User: A glutamate in a helix marks this site on the target, a leucine-rich repeat domain-containing protein from an unclassified Streptomyces. The binder is a nanobody, numbered sequentially along its chain.

Target: MSRLPPTALLATVGNGLLFALDLDGLTAHRLSEVPAHPQVTVLTLSGERPMTIDALRGWEHPYDLDLRSPTAIPPMCAALRQSPQVTSLTVRAGVSEFLGAAVVPSVTTLRLNPFGELQDLGPLPRVFPSLRALRLTPHPRGAAIDPTPLEVLPGLTVDVTGFVEVSGGKGLEVGR

Starting binder: EVQLVESGGGLVQAGGSLRLSCVASGIDLSKYYLAWYRQPPGNERDWVATISGDYPFYADSVKGRFTVSRDNAKNTLYLQMNSLEPEDTATYYCWDSKYYIWGQGTLVTVSS

In silico complex, binder last:
């Protein structure tokens, strides 16, 4: 991936407007400190500097939130609970980070790039009760998943990429 | 090897205070999100607090009573717990965002 365009980039993507922000060029620690762009439909945050998604005030259109940087999950879920316009979420997180997180009914598409253990997917149906699509991009070394806890979600499609053993999940549509 | 080691748990009366510590080895705490979780007896693990940069975040049940902080020179995460209630009885775990690992936990028991 190209490294450092300017701190911010606006680009047309399909029928929407992408705003990409490289966090390594910023001093802000919370998204609420960044000027919002209300017409943006895809918000992408990249870099290795952590930023907390504490609120989405002024980002009234984003239906796709693409978080490629480390993100504290419980504060983000609290913010997303108040931001029903966000229906598609990409995060870099382990599943255990969702323990105790607020329920986010608006998210129907989740792309999770978990790092570490993937053994207990149980938190995901509680946090994302409306989930219809899940993509898991596991760490290549030794990850094993059991998608059985996800069987409670009606109509869920699960895509798993990378070097992963899948056991269980007989009531689910699982793609590779 | 990366390890997180919690300490400071114990038995305390309601209304009392405790300070928990989480010492990290093999990881630079200044660059990552750090969190405290707790698991009450017979219940699932639940989020307590997160610190990201200089910004703390708290579960509603502990706001105003608990303070999360860190000392980068000692590579240590702290949880100051004041005005403890019996509902705070749990094993407390620290967690890191880089390796997604948990400590072994420290038990806090709050007697009525």
């Amino acid at each position: 991936m190209s490294r450092l365009p300017p701190t911010a980039l606006l680009a047309t993507v399909g029928n929407g407007l992408l705003f990409a922000l490289d966090l390594d060029g910023l001093t802000a620690h919370r998204l609420s400190e960044v000027p919002a762009h209300p017409q943006v439909t895809v918000l992408t945050l990249s870099g290795e500097r952590p930023m907390t998604i504490d609120a989405l005030r002024g980002w009234e259109h984003p239906y796709d939130l693409d978080l490629r940087s480390p993100t504290a999950i419980p504060p983000m879920c609290a913010a997303l609970r108040q931001s029903p316009q966000v229906t598609s979420l990409t995060v870099r997180a382990g599943v255990s980070e969702f323990l105790g997180a607020a329920v986010v009914p608006s998210v129907t598409t989740l792309r999770l790039n978990p790092f570490g253990e993937l053994q207990d997917l149980g938190p995901l149906p509680r946090v994302f009760p409306s989930l219809r699509a899940l993509r898991l991009t596991p760490h290549p070394r030794g990850a094993a998943i059991d998608p059985t806890p996800l069987e409670v979600l009606p109509g869920l499609t699960v895509d798993v990429t990378g070097f992963v053993e899948v056991s269980g999940g007989k009531g689910l549509e699982v793609g590779r | 090897e990366v390890q997180l080691v919690e300490s400071g748990g114990g038995l305390v009366q309601a209304g009392g205070s405790l300070r928990l510590s989480c010492v990290a080895s093999g990881i630079d705490l200044s660059k990552y999100y750090l969190a405290w979780y707790r698991q009450p007896p017979g219940n699932e693990r639940d989020w307590v607090a997160t610190i990201s940069g200089d910004y703390p975040f708290y579960a509603d049940s502990v706001k105003g009573r608990f303070t999360v902080s860190r000392d980068n020179a000692k590579n240590t995460l702290y949880l100051q717990m004041n005005s403890l209630e019996p509902e705070d009885t749990a094993t407390y775990y620290c967690w890191d965002s880089k390796y997604y690992i948990w400590g072994q936990g420290t038990l806090v028991t709050v007697s009525s």

Advisor: That glutamate is the target's E97, and the site extends across nearby loops and helices. All structures and binding effects here come from computation, not experiment.

User: How does a candidate with binder changes Y33->Q in CDR1 and F57->D in CDR2 stack up against the start?

Advisor: It is predicted to fall behind. Originally, Y33 rests on the target's P70, T71 and A72, and F57 on its T52, D54 and P75. The candidate has no reliable pose, but losing both rings and placing a negative charge near target D54 are plausible costs.

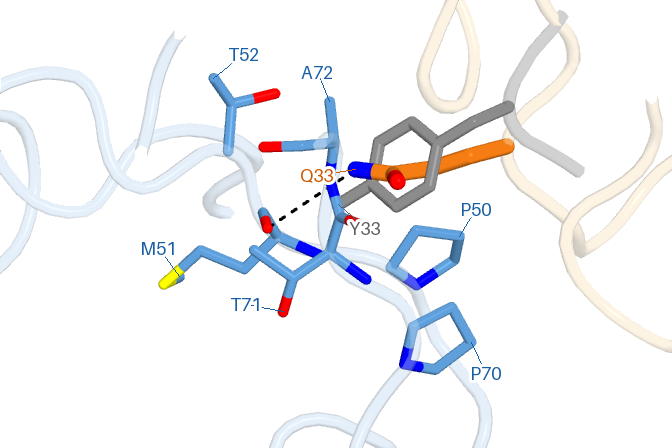
Y33->Q near target P70, T71 and A72, with the old side chain gray, the new one orange and the target blue. Only one of the repeated predictions is pictured each time, with dashes for its possible hydrogen bonds; the text follows the consensus of the predictions, so the two can differ.

User: Would Y33->L with G53->R in CDR2 be an improvement?

Advisor: No, a large predicted setback. Binder G53 only grazes target H29, so arginine may lack room, while leucine removes the ring at 33. The model cannot place this candidate with confidence, so either could be responsible.

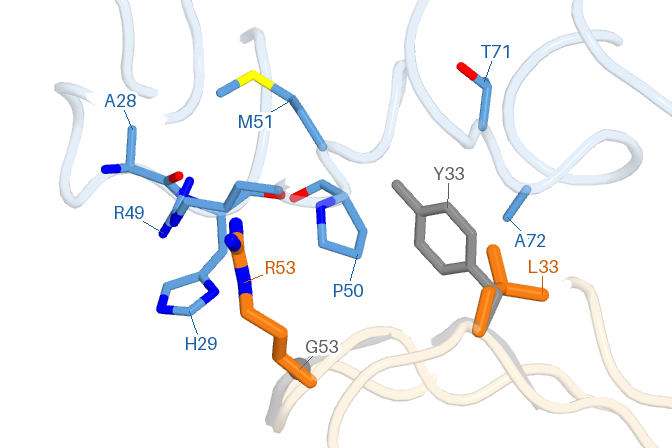
Y33->L and G53->R, overlaid on the earlier pose, near target H29, P50 and A72.

User: Is Y100->A, in CDR3, a stronger or weaker binder?

Advisor: Much weaker, by prediction. Y100 lies against target A93, G94, E97 and F115. Alanine is probably too short to reach them, though the resulting pose is uncertain.

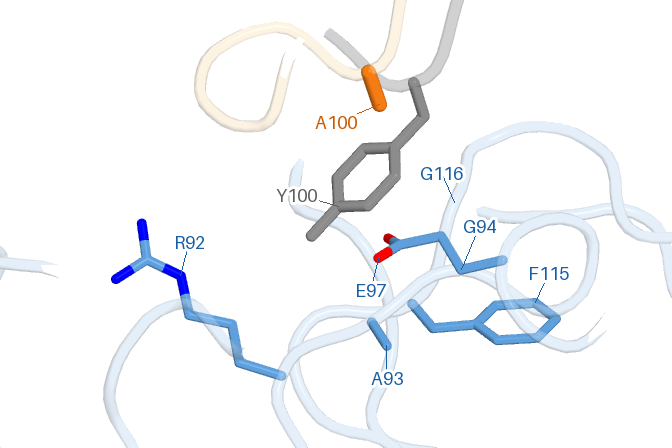
Y100->A beside target A93, G94, E97 and F115.

User: Does Y33->E with S52->L in CDR2 bind more or less avidly?

Advisor: Far less avidly, the model suggests, and without a dependable pose. Leucine cannot make binder S52's hydrogen bond to target T52, and glutamate replaces a ring with a negative charge near target E97. Their effects cannot be separated here.

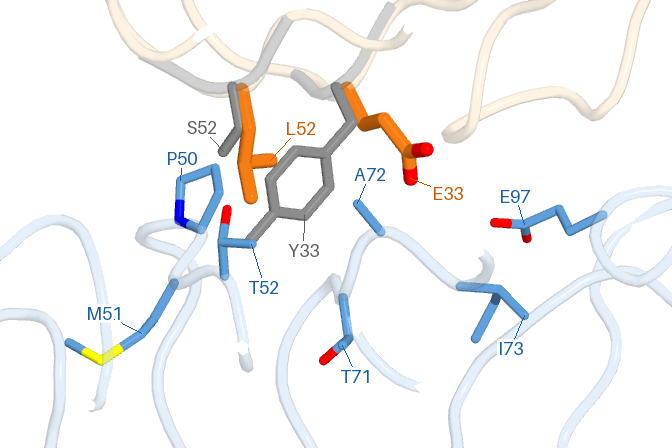
Y33->E and S52->L, overlaid on the earlier pose, near target T52, A72 and E97.

User: Does K31->H, in CDR1, enhance binding?

Advisor: No, predicted binding is about the same. The lysine only brushes target P50 and the histidine makes no lasting contact, so little seems to be at stake. The start remains the best design so far.

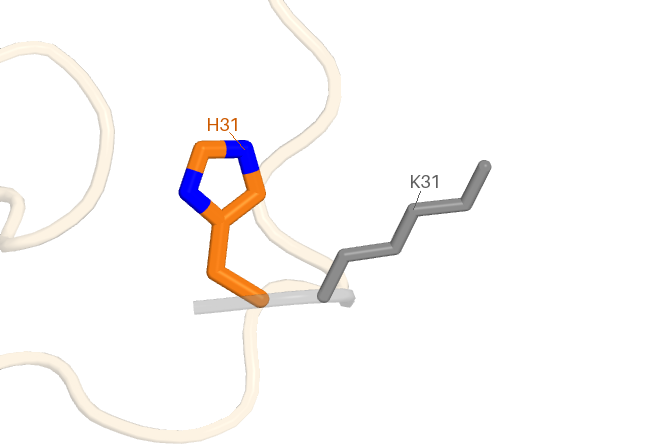
K31->H, with no target residue close enough to draw.

User: Where does Y100->K stand against it?

Advisor: Far ahead in the predictions. The tyrosine's broad packing gives way to a salt bridge with target E97. Lysine's long, flexible chain can bring a positive charge to that carboxylate, which probably explains the gain. In this model, binder Y33 also reaches target P50 and hydrogen-bonds to E97 and the T71 backbone. This becomes the best design so far, and K100 is carried forward.

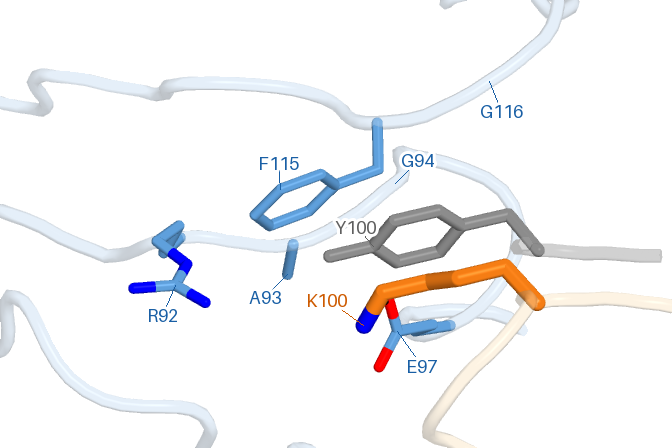
Y100->K beside target E97 and F115.

User: Would adding Y55->V, in CDR2, improve on that?

Advisor: No, it is a predicted setback. Y55 lies along target H29 and R30, whereas valine keeps only R30. The short, branched side chain apparently covers too little of this loop.

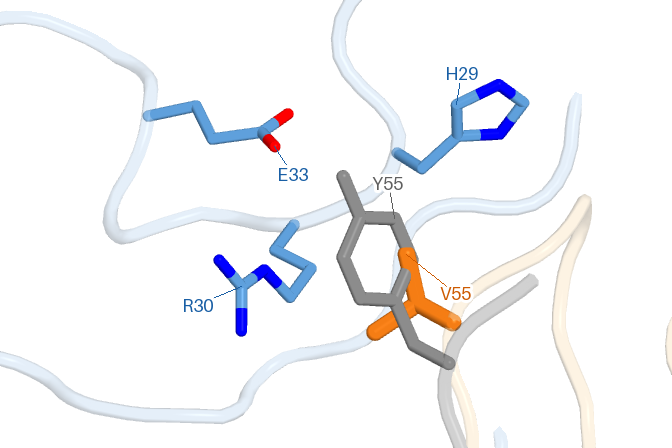
Y55->V near target H29, R30 and E33.

User: Is Y33->L with F57->S stronger or weaker?

Advisor: Weaker, as modelled. Leucine retains Y33's packing but cannot hydrogen-bond to target T71 or E97. Serine touches only target P75, giving up T52 and D54. Binder Y55 picks up T52, apparently without making up the difference.

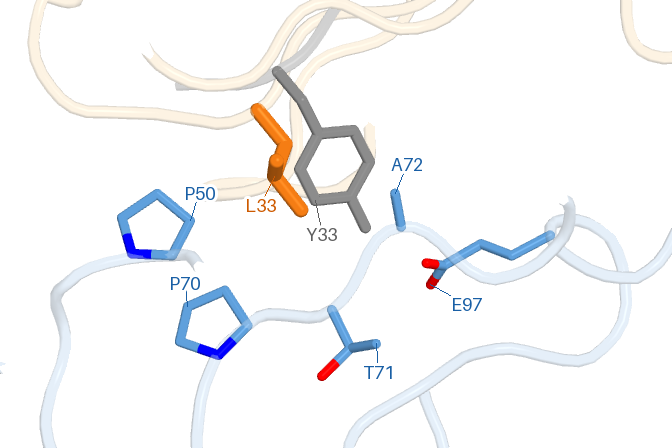
Y33->L among target P50, P70, T71, A72 and E97.

User: Does Y55->W with F57->M bind more or less avidly?

Advisor: Much less avidly, by prediction. Despite its size, tryptophan keeps target R30 but loses H29. Methionine keeps target T52 and P75 but loses D54, and binder S52's hydrogen bond to T52 disappears. Shape seems to matter more than bulk, though neither change is isolated.

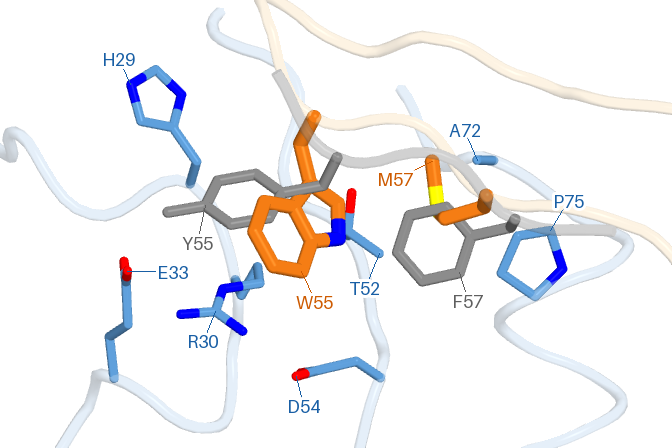
Y55->W and F57->M near target H29, R30, T52, D54 and P75.

User: Does Y33->M with Y55->I enhance binding?

Advisor: No, it is expected to reduce binding. Methionine packs against the same target residues as Y33 but lacks its hydrogen bonds. Isoleucine, like valine, holds target R30 and misses H29. Hydrophobic chains seem to do only part of these tyrosines' work.

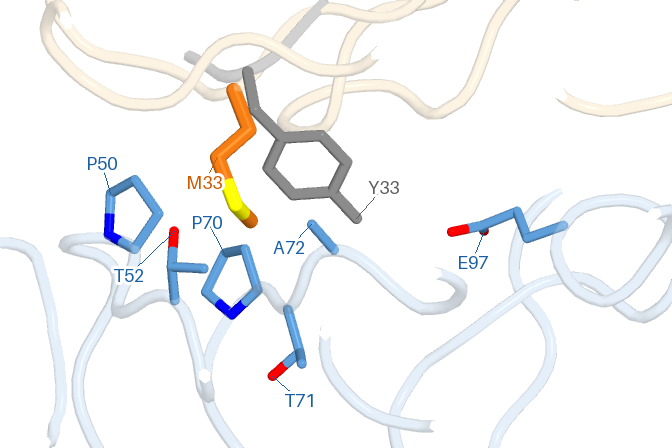
Y33->M among target P50, P70, T71, A72 and E97.

User: How does F57->L alone compare with the best design so far?

Advisor: It is predicted to trail far behind. Leucine still meets target T52 and P75, but the D54 contact and binder S52's hydrogen bond both go, as with methionine. A flat ring probably spans this patch better. The contacts don't explain why the candidate containing serine here loses less.

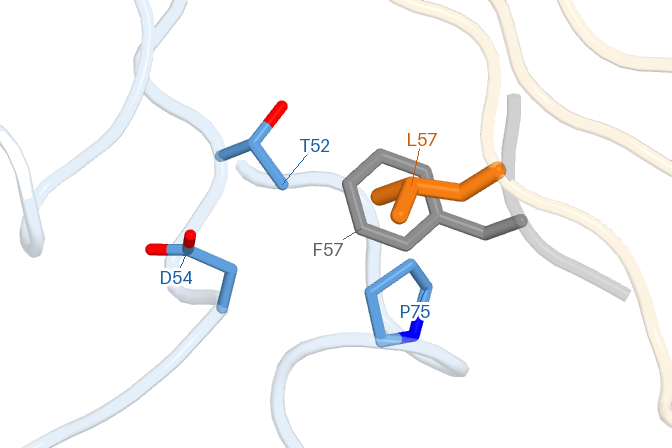
F57->L against target T52, D54 and P75.

User: Would T50->V, in CDR2, be an improvement?

Advisor: No, a major setback in the predictions. Threonine scarcely reaches target A72, while valine packs against A72 and P75, so the added contact doesn't explain the result. The two are similar in size, and threonine's hydroxyl may matter within the nanobody.

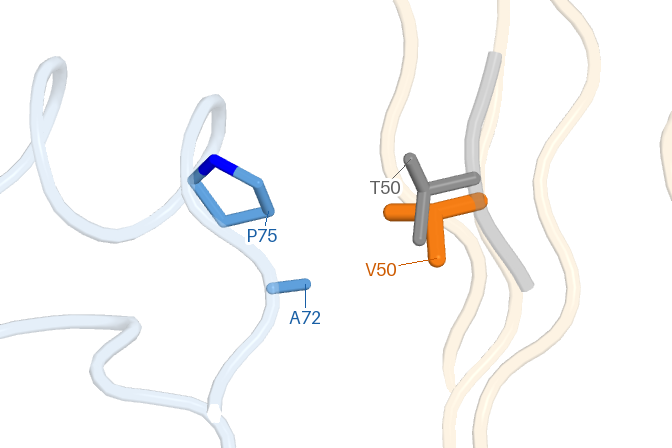
T50->V beside target A72 and P75.

User: Is Y55->G with K100->R stronger or weaker?

Advisor: It is computed to be much weaker. Arginine keeps the salt bridge to target E97, packs against it and hydrogen-bonds to the target's R92 backbone. Glycine loses Y55's hold on H29 and R30, although binder D54 now touches H29. The missing ring is a plausible cause, but arginine's own effect is unknown.

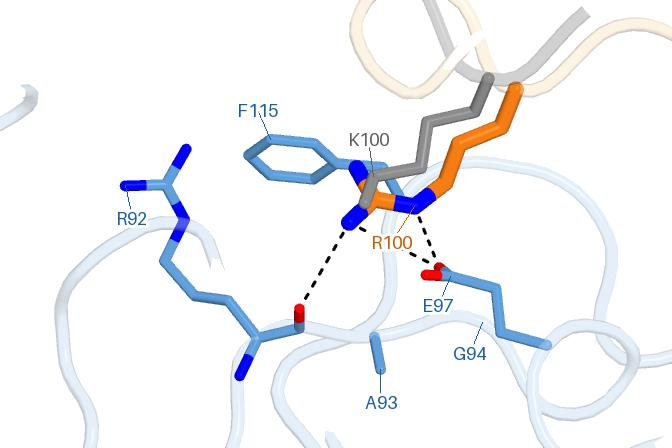
K100->R near target R92, E97 and F115.

User: Does Y33->Q with K100->W bind more or less avidly?

Advisor: Far less avidly, according to the model. Glutamine hydrogen-bonds to the target's P70 backbone but loses P50 and the bonds to T71 and E97. Tryptophan spreads over target A93, G94, E97, P114, G116 and H139 and hydrogen-bonds to E97, yet cannot form a salt bridge. The wider contact apparently fails to offset the combined losses.

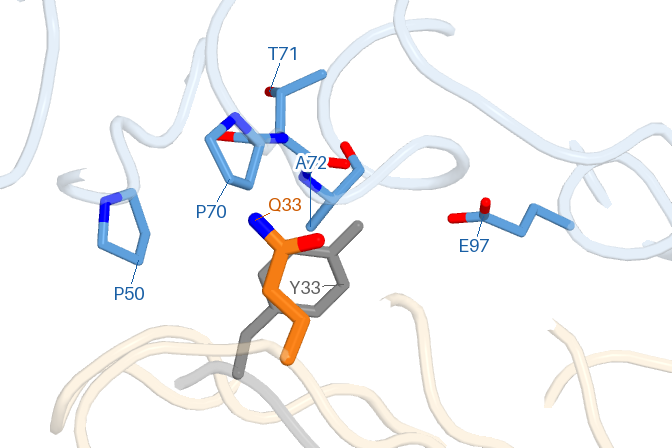
Y33->Q near target P50, P70, T71, A72 and E97.

User: Does S52->L with F57->Y enhance binding?

Advisor: Yes, it enhances predicted binding. Leucine trades the hydrogen bond to target T52 for packing on H29 and P50, whose rings suit a nonpolar side chain. Tyrosine preserves the aromatic contact with target T52, D54 and P75. Neither change can take sole credit, but S52->L, seen earlier with Y33->E, is evidently acceptable in this setting. Both are carried forward.

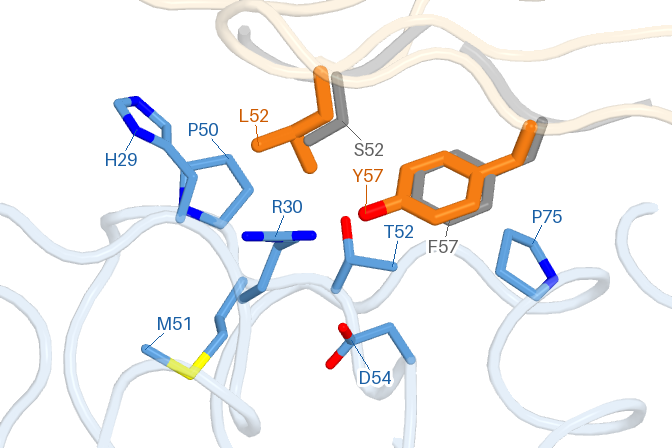
S52->L and F57->Y among target H29, P50, T52, D54 and P75.

User: Which design is best overall?

Advisor: The one combining S52->L, F57->Y and Y100->K. It is predicted to bind far better than the start, with a confidently modelled interface.

Final binder: EVQLVESGGGLVQAGGSLRLSCVASGIDLSKYYLAWYRQPPGNERDWVATILGDYPYYADSVKGRFTVSRDNAKNTLYLQMNSLEPEDTATYYCWDSKYKIWGQGTLVTVSS

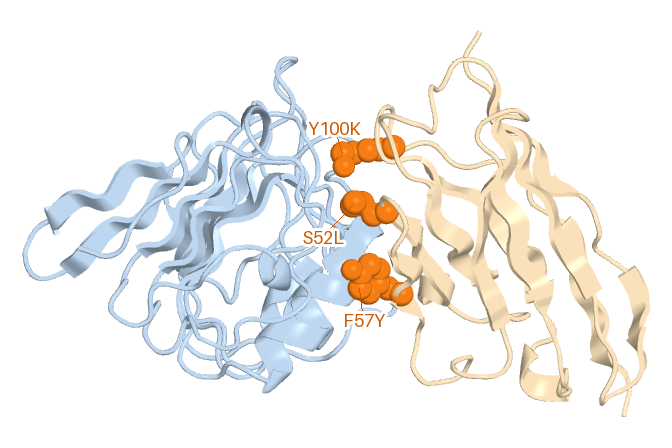
The final complex, with the target pale blue, the binder pale orange and side chains that differ from the start as orange spheres.

User: What does this target want from a binder?

Advisor: The predictions favor lysine at binder position 100, pairing with target E97 and resting on F115. They also favor aromatic rings at 33, 55 and 57. In the final model, Y33 covers target P50 and A72 and hydrogen-bonds to the A72 backbone, Y55 lies on H29 and R30 and hydrogen-bonds to E33, and Y57 spans T52, D54 and P75. Leucine at 52 is favored alongside Y57.

The binder's framework contributes Y37 and E44 against target L99, and W47 against P74, P75 and G100, while W95 in CDR3 meets E97. None of these is varied, so their preferences are unknown.

The predictions argue against alanine at 100, valine at 50 and non-aromatic side chains at 55 or 57. Replacing Y33 also looks unfavorable, although it is only ever changed together with another residue.